Engineer: The target is a DUF5615 domain-containing protein, or possibly one domain of it: MSAPSSQPVELALDEMFSPKIAEVLRERGHTVVAVVERLDLRAMTDDDLYTWATAERHWLLTENAKDFRPIMLRALQSDSATAGLLFTSSRTFLRSRHNPAPLIEAVHAWLLKGPPAPPLTEDWLFRATD

The starting binder is a nanobody, numbered sequentially along its chain: QVQLQESGGGLVQTGGSLRLSCKASGRTSNIRQMAWSRQAPGKQREFVASIFWDDGATYYSGSVKGRFTVSRDNAKETVYLQMNDLKPEDSAVYYCAALEAVDDGGDKTYTDYWGRGTQVTVSS

The predicted pose of the binder on its target:
């Protein structure tokens, strides 16, 4: 029996997320970067950001499944390396830029649990429960 | 409140070199990072290269890595883009950008500023 590789999950937060979320998660020991904190990432198209996330082995948290899932599917269809996509919506986490605490707790719980096992390359974020 | 002025664009032959400059002025004390992006006609603006103001860490797009070098002169508040081995696909308007990070008593506010751009044309 061999244990699965226990690689730390690295997460990038797309532009719609407050950088406070990344700051708090980093204080809790996670590797998290927010796109809004990095000029190179803010300047990227969705295609370039996905390529960056793939190269840097990050999962990407976004509300924009419409734009990112097709990019990921093209990478899968060409048998290319992929980044994982973590989806959420403003309906699940209302006004998260103004009140980020519920989103922070949900992402923290997701990071502790870890992403789904390969070959799964997407997941959905749900509110954390006690 | 940050103003950016690019210079150094022009016409150059394939395989040639060009050096762009971008001078920052105004409220520059909170600049965290500066970058170059470019936009060809009919295409989206794309990231080229960036440099962190304090520690000089650099990042490059795959299309320019190994050919372009970003550098800084903090005393002159200026960033440079040395472009070598230029190709026709490098033709674009090149924009300088700066990222300001201000701690306003609770959260950091990140604001980006952009120059007007300078044209680079690479002839075959």
């Amino acid at each position: 029996m061999s244990a699965p590789s226990s690689q730390p999950v690295e997460l990038a937060l797309d532009e719609m997320f407050s950088p406070k979320i990344a700051e708090v998660l980093r204080e809790r020991g996670h590797t998290v970067v927010a796109v809004v904190e990095r000029l190179d990432l803010r300047a990227m198209t969705d295609d370039d950001l996905y390529t960056w996330a793939t190269a840097e082995r990050h999962w990407l948290l976004t509300e924009n499944a419409k734009d990112f899932r097709p990019i990921m599917l093209r990478a899968l269809q060409s048998d290319s390396a992929t980044a994982g996509l973590l989806f959420t919506s403003s309906r699940t986490f209302l006004r998260s830029r103004h009140n980020p605490a519920p989103l922070i707790e949900a992402v923290h719980a997701w990071l502790l649990k870890g992403p789904p096992a390969p070959p799964l390359t997407e997941d959905w974020l749900f509110r954390a429960t006690d | 409140q940050v103003q950016l002025q690019e210079s150094g664009g022009g016409l150059v032959q394939t395989g040639g070199s060009l050096r762009l400059s971008c001078k920052a002025s105004g409220r520059t004390s909170n600049i965290r990072q500066m970058a170059w992006s470019r936009q060809a006609p009919g295409k989206q603006r794309e990231f080229v290269a960036s440099i962190f103001w304090d520690d000089g860490a650099t990042y490059y797009s795959g299309s320019v890595k190994g050919r372009f070098t970003v550098s800084r002169d903090n005393a002159k508040e200026t960033v440079y883009l040395q472009m070598n081995d230029l190709k026709p696909e490098d033709s674009a308007v090149y924009y300088c950008a700066a990222l300001e990070a201000v701690d306003d008593g609770g959260d950091k506010t990140y604001t980006d500023y952009w120059g007007r751009g300078t044209q680079v044309t690479v002839s075959s």

Where do they meet?

Analyst: On a mostly helical patch, where the target's Leu39 sits among charged neighbours: Glu37, Arg38, Asp40 and Arg42. The nanobody's Gln33, Ala35, Ala97 and Leu99 surround that leucine, while its Tyr110 reaches the target's Pro19. All structures and binding outcomes here are computed, not measured.

Engineer: True or false: compared with the start, Y59V changes binding very little.

Analyst: False; predicted binding improves, and the substitution stays. In CDR2, Tyr59 lies against the target's Arg38 and Asp40, while the smaller valine touches only Asp40. The contacts do not explain the gain.

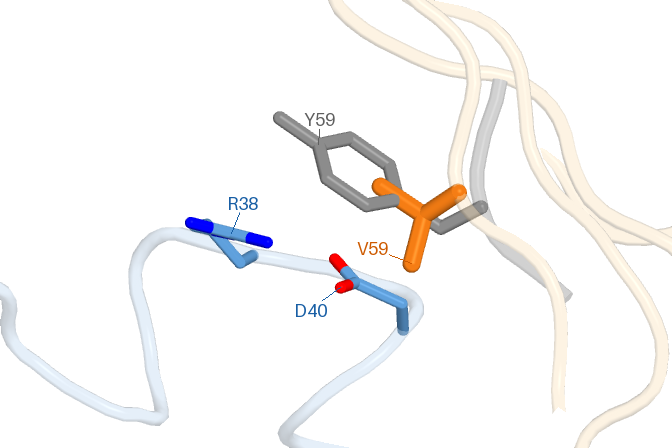
Y59V beside the target's Arg38 and Asp40, with the old side chain gray, the new one orange and target residues blue. In every panel, a dashed line is a polar contact in that particular model; some don't hold up in repeat predictions, and the text doesn't count them.

Engineer: Is L99D a gain, a loss or neutral against the best design so far?

Analyst: A predicted loss. Leu99 in CDR3 nestles against the target's Arg38, Leu39 and Arg42. Aspartate forms a salt bridge with Arg42 and still touches Leu39, but the binder's Gln33 and Ala97 lose contacts with that leucine. The charge probably unsettles the nonpolar packing, so Leu99 stays.

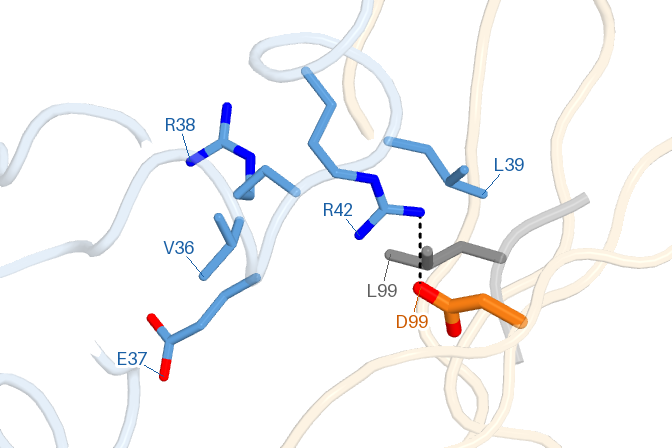
L99D with the target's Arg38, Leu39 and Arg42.

Engineer: Would V59R compromise the binder's hold?

Analyst: Unlikely; the modelled hold stays about the same. Arginine trades valine's contact with the target's Asp40 for a salt bridge to its Glu56, but also rests against the like-charged Arg38. Attraction and repulsion may cancel. Valine remains.

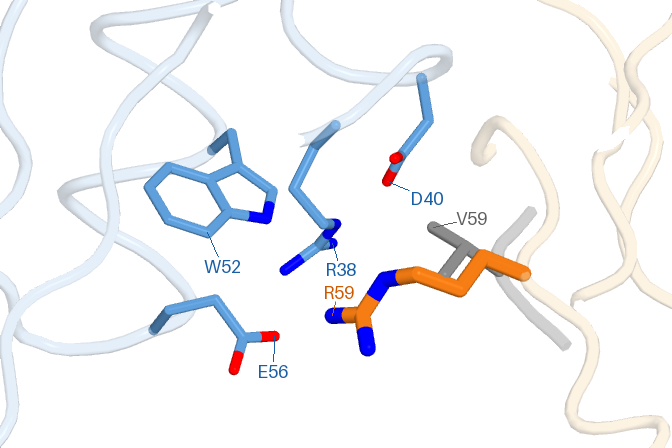
V59R among the target's Arg38, Asp40 and Glu56.

Engineer: Summarise what Q33F does to binding.

Analyst: Greatly reduced binding is predicted, with no reliable pose. Gln33 in CDR1 touches the target's Arg38 and Leu39 and hydrogen-bonds to Asp40 and the Leu39 backbone. A phenyl ring offers no such bonds and may be too bulky here.

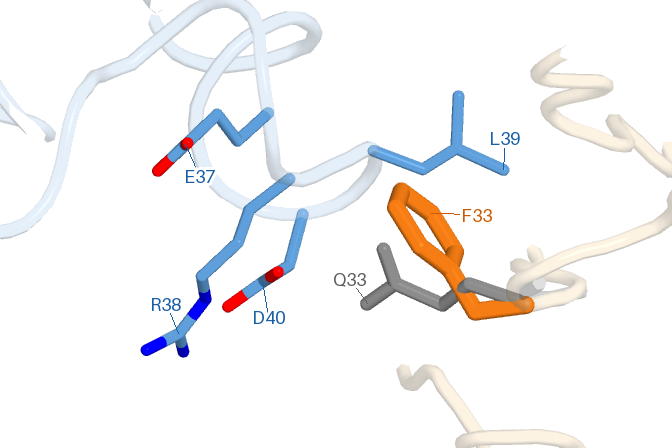
Q33F laid onto the earlier pose, near the target's Leu39 and Asp40.

Engineer: How does Q33D affect recognition of the target?

Analyst: Predicted recognition suffers badly, again without a dependable pose. Aspartate is small, so bulk cannot be the whole story. It replaces a neutral amide with negative charge near the target's Glu37 and Asp40, which plausibly repel it. Gln33 stays.

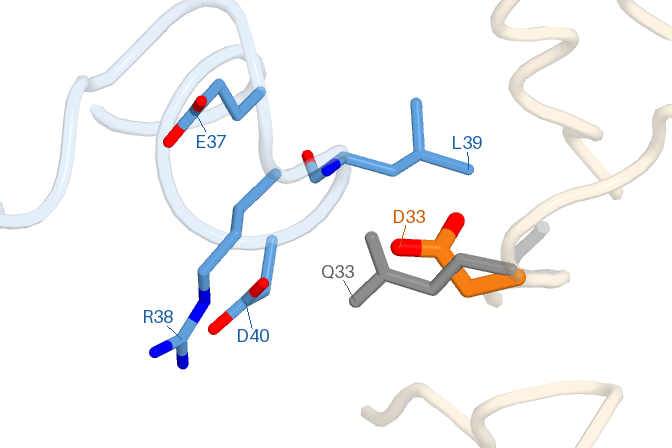
Q33D laid onto the earlier pose, near the target's Glu37, Leu39 and Asp40.

Engineer: True or false: S50P+Y110R makes little difference to binding.

Analyst: False; predicted binding deteriorates sharply, and the placement becomes uncertain. Ser50 in CDR2 only grazes the target's Asp40, while Tyr110 in CDR3 rests on its Pro19 and Glu37. Proline could distort the backbone, and arginine removes the aromatic ring. Their effects cannot be separated, and neither is kept.

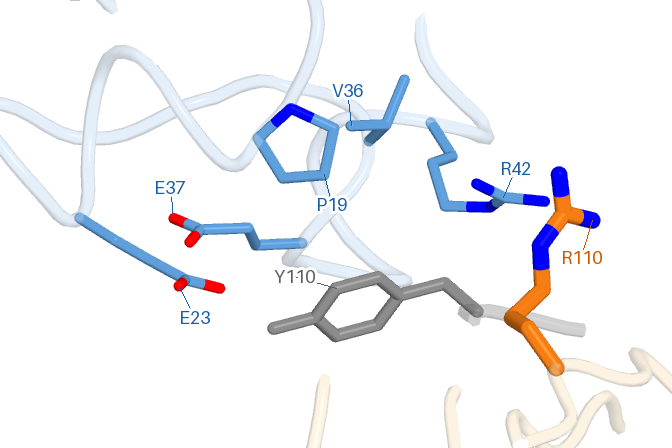
Y110R laid onto the earlier pose, near the target's Pro19, Glu37 and Arg42.

Engineer: Gain, loss or neutral for Y110D?

Analyst: A large predicted loss, with no trustworthy pose. This isolates position 110. Aspartate gives up tyrosine's broad contact with the target's Pro19 and brings negative charge toward its Glu37, and either could hurt. Tyrosine remains.

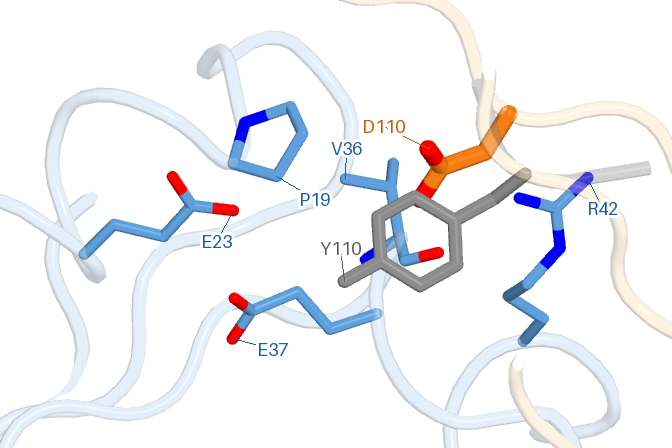
Y110D with the target's Pro19, Glu23 and Glu37.

Engineer: Is A97I+D112E likely to weaken the hold?

Analyst: No; the hold is expected to tighten, making this the best design so far. Both positions are in CDR3. Isoleucine offers the target's Leu39 more nonpolar surface than alanine. Glutamate preserves aspartate's salt bridge to the target's Arg42 and adds packing against Arg42 and Leu39.

Elsewhere, the binder's Phe47 reaches Leu39, and its Asp103 and Asp107 engage the target's Lys20 and Ser18, although Gln33 loses its bond to Asp40. Fuller enclosure of Leu39 may explain the gain, but neither substitution can be credited alone.

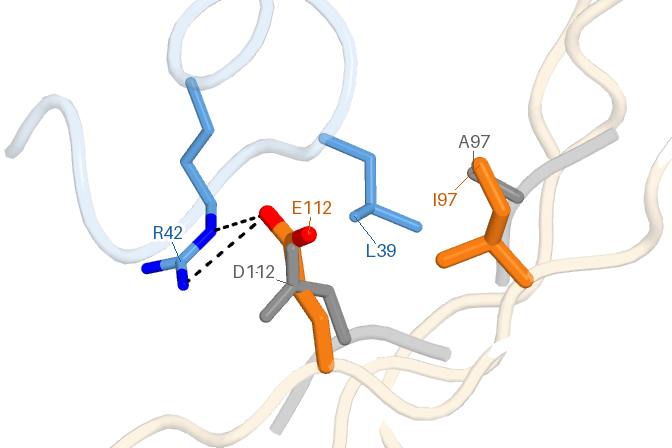
A97I+D112E around the target's Leu39 and Arg42.

Engineer: What is the binding consequence of K108V+Y110R?

Analyst: Much weaker predicted binding, and no settled pose. Lys108 in CDR3 lies along the target's Pro19 and forms a salt bridge with its Glu23, which valine cannot do. Arginine removes the Tyr110 ring from the target's Pro19, Val36 and Glu37. Both failed pairs include Y110R, which makes it suspect without isolating it. Neither substitution is kept.

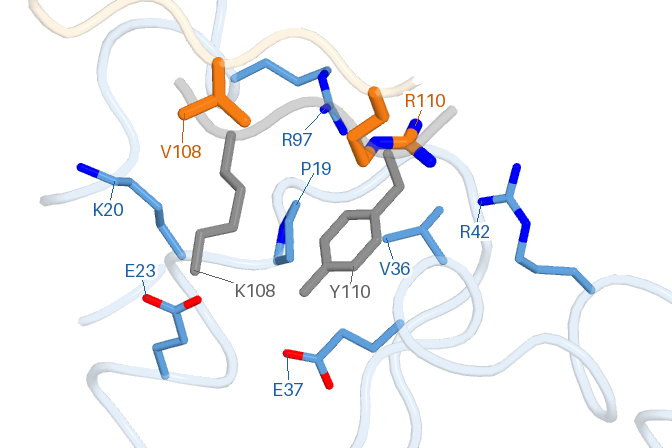
K108V+Y110R laid onto the earlier pose, near the target's Pro19, Glu23, Val36 and Glu37.

Engineer: Help me understand how Y110W affects recognition.

Analyst: Recognition suffers in the prediction. Tryptophan still meets the target's Pro19 and Glu37 but misses Val36, and the binder's Asp103 loses its salt bridge to the target's Lys20. Being aromatic seems insufficient; tyrosine's shape probably fits better, and it stays.

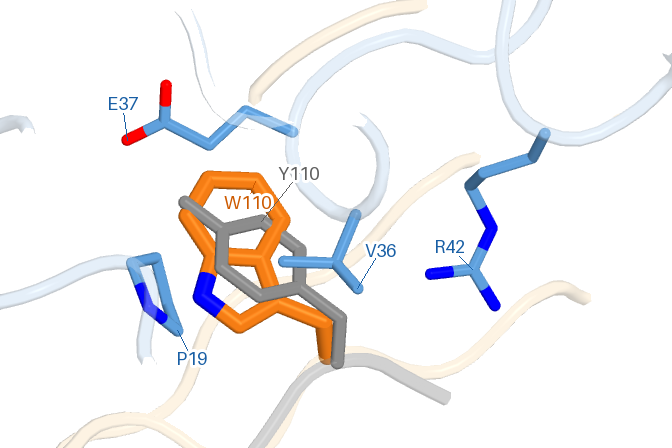
Y110W against the target's Pro19, Val36 and Glu37.

Engineer: True or false: reverting with V59Y barely changes binding relative to the best design so far.

Analyst: True, as modelled. Tyrosine touches the target's Asp40, as valine does, and adds packing and a hydrogen bond with Arg38 for no clear benefit. Valine stays, though its earlier advantage does not reappear in this background.

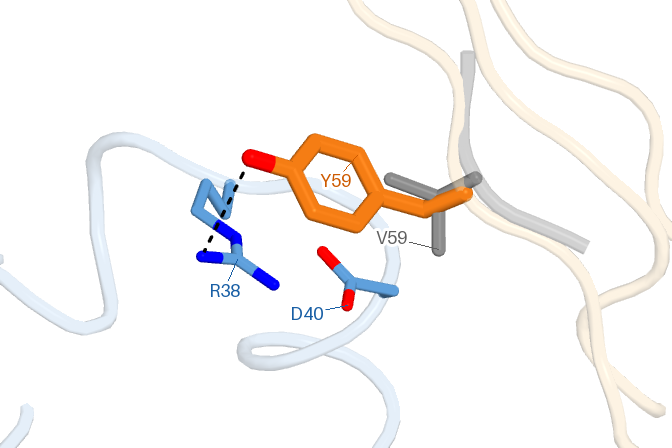
V59Y beside the target's Arg38 and Asp40.

Engineer: How would you label Q33N: gain, loss or neutral?

Analyst: Neutral, by prediction. The shorter asparagine still touches the target's Leu39 but loses the backbone hydrogen bond and the Arg38 contact. The binder's Leu99 picks up Arg38, while its Asp103 lets go of the target's Lys20. A compact, neutral amide may matter more than that particular hydrogen bond. Gln33 is retained.

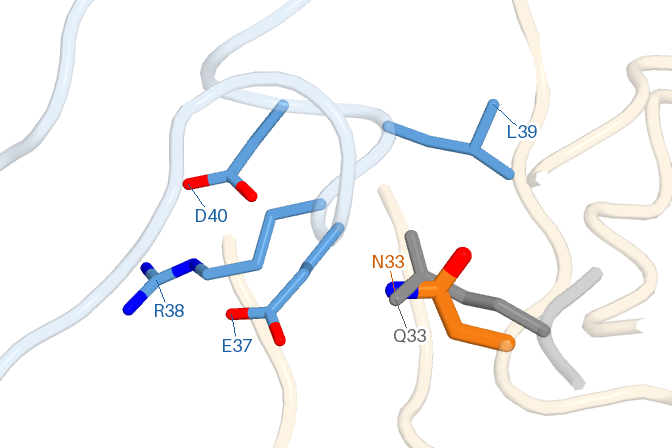
Q33N with the target's Arg38, Leu39 and Asp40.

Engineer: Would L99E+G106T compromise the hold?

Analyst: Yes, severely, according to the prediction. Glutamate exchanges leucine's packing on the target's Glu37, Leu39 and Arg42 for a salt bridge to Arg42. The binder's Gln33, Ala35 and Ile97 also lose contacts with Leu39. Position 106 in CDR3 only brushes the target's Arg97 and His98, with threonine also skimming Lys20. The resemblance to L99D suggests that charge at 99 disrupts the packing, though threonine may contribute. Both are dropped.

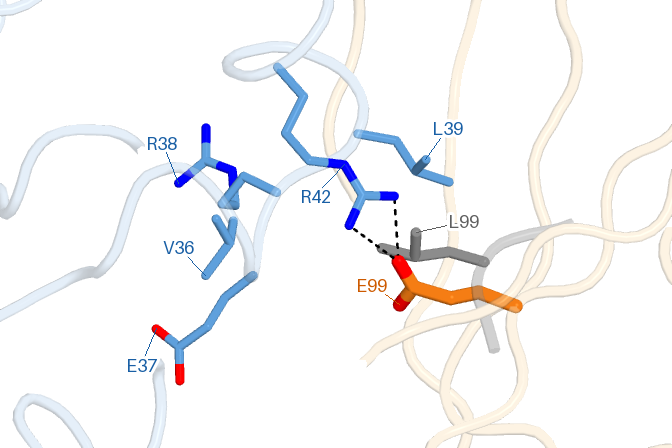
L99E with the target's Glu37, Leu39 and Arg42.

Engineer: Sum up the effect of Q33W on binding.

Analyst: Sharply reduced predicted binding, with no convincing pose. As with phenylalanine, a large ring probably cannot fit where glutamine meets the target's Arg38 and Leu39. Glutamine stays.

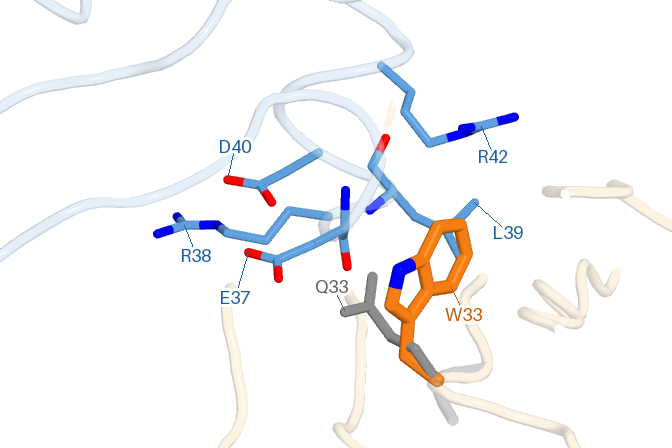
Q33W laid onto the earlier pose, near the target's Arg38, Leu39 and Asp40.

Engineer: What does F52D do to recognition?

Analyst: Predicted recognition improves, and the substitution is kept. Phe52 in CDR2 leans on the target's Arg38, whereas aspartate has no persistent target contact. Elsewhere, the binder's Phe47 gains contact with the target's Ala43, and its Lys108 with Lys20. Removing the ring may let the binder settle differently, but the contacts give no clear explanation.

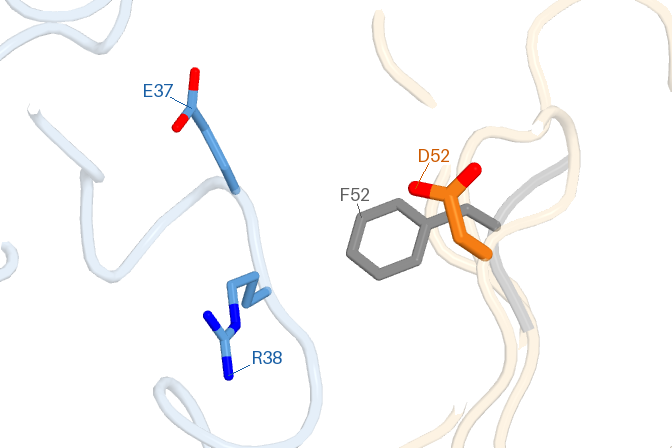
F52D near the target's Glu37 and Arg38.

Engineer: Which design comes out best overall?

Analyst: The one carrying F52D+Y59V+A97I+D112E, with a confidently modelled interface and far better predicted binding than the start: QVQLQESGGGLVQTGGSLRLSCKASGRTSNIRQMAWSRQAPGKQREFVASIDWDDGATVYSGSVKGRFTVSRDNAKETVYLQMNDLKPEDSAVYYCIALEAVDDGGDKTYTEYWGRGTQVTVSS

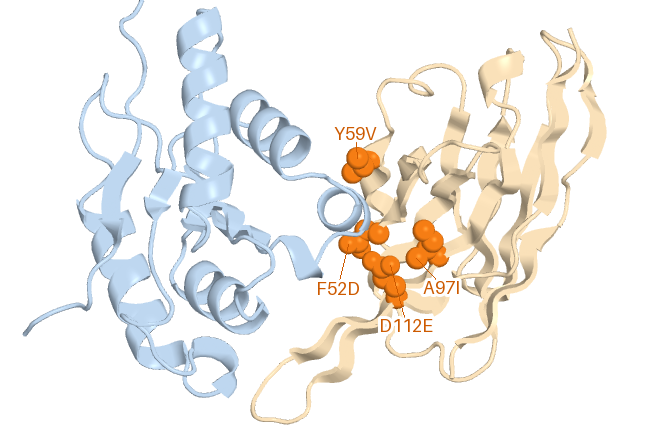
The final complex, with the target pale blue, the binder pale orange and side chains that differ from the start as orange spheres.

Engineer: So what does this target want from a binder?

Analyst: The predictions favor a close, largely nonpolar enclosure of the target's Leu39, built from the binder's Ala35, framework Phe47, Ile97 and Leu99, with a neutral amide, glutamine or asparagine, at 33. They also favor tyrosine at 110, against the target's Pro19, Val36 and Glu37.

Charged pairs line the edge in the best model: the binder's Glu112, Lys108, Asp103 and Asp107 meet the target's Arg42, Glu23, Lys20 and Arg97 respectively, though their individual contributions are untested. Position 59 tolerates several side chains, and 52 fares better with aspartate than phenylalanine.

The predictions argue against aromatic rings or aspartate at 33, against replacing Tyr110 even with tryptophan, and against an acidic residue at 99, where a new salt bridge comes at the expense of packing around the target's Leu39.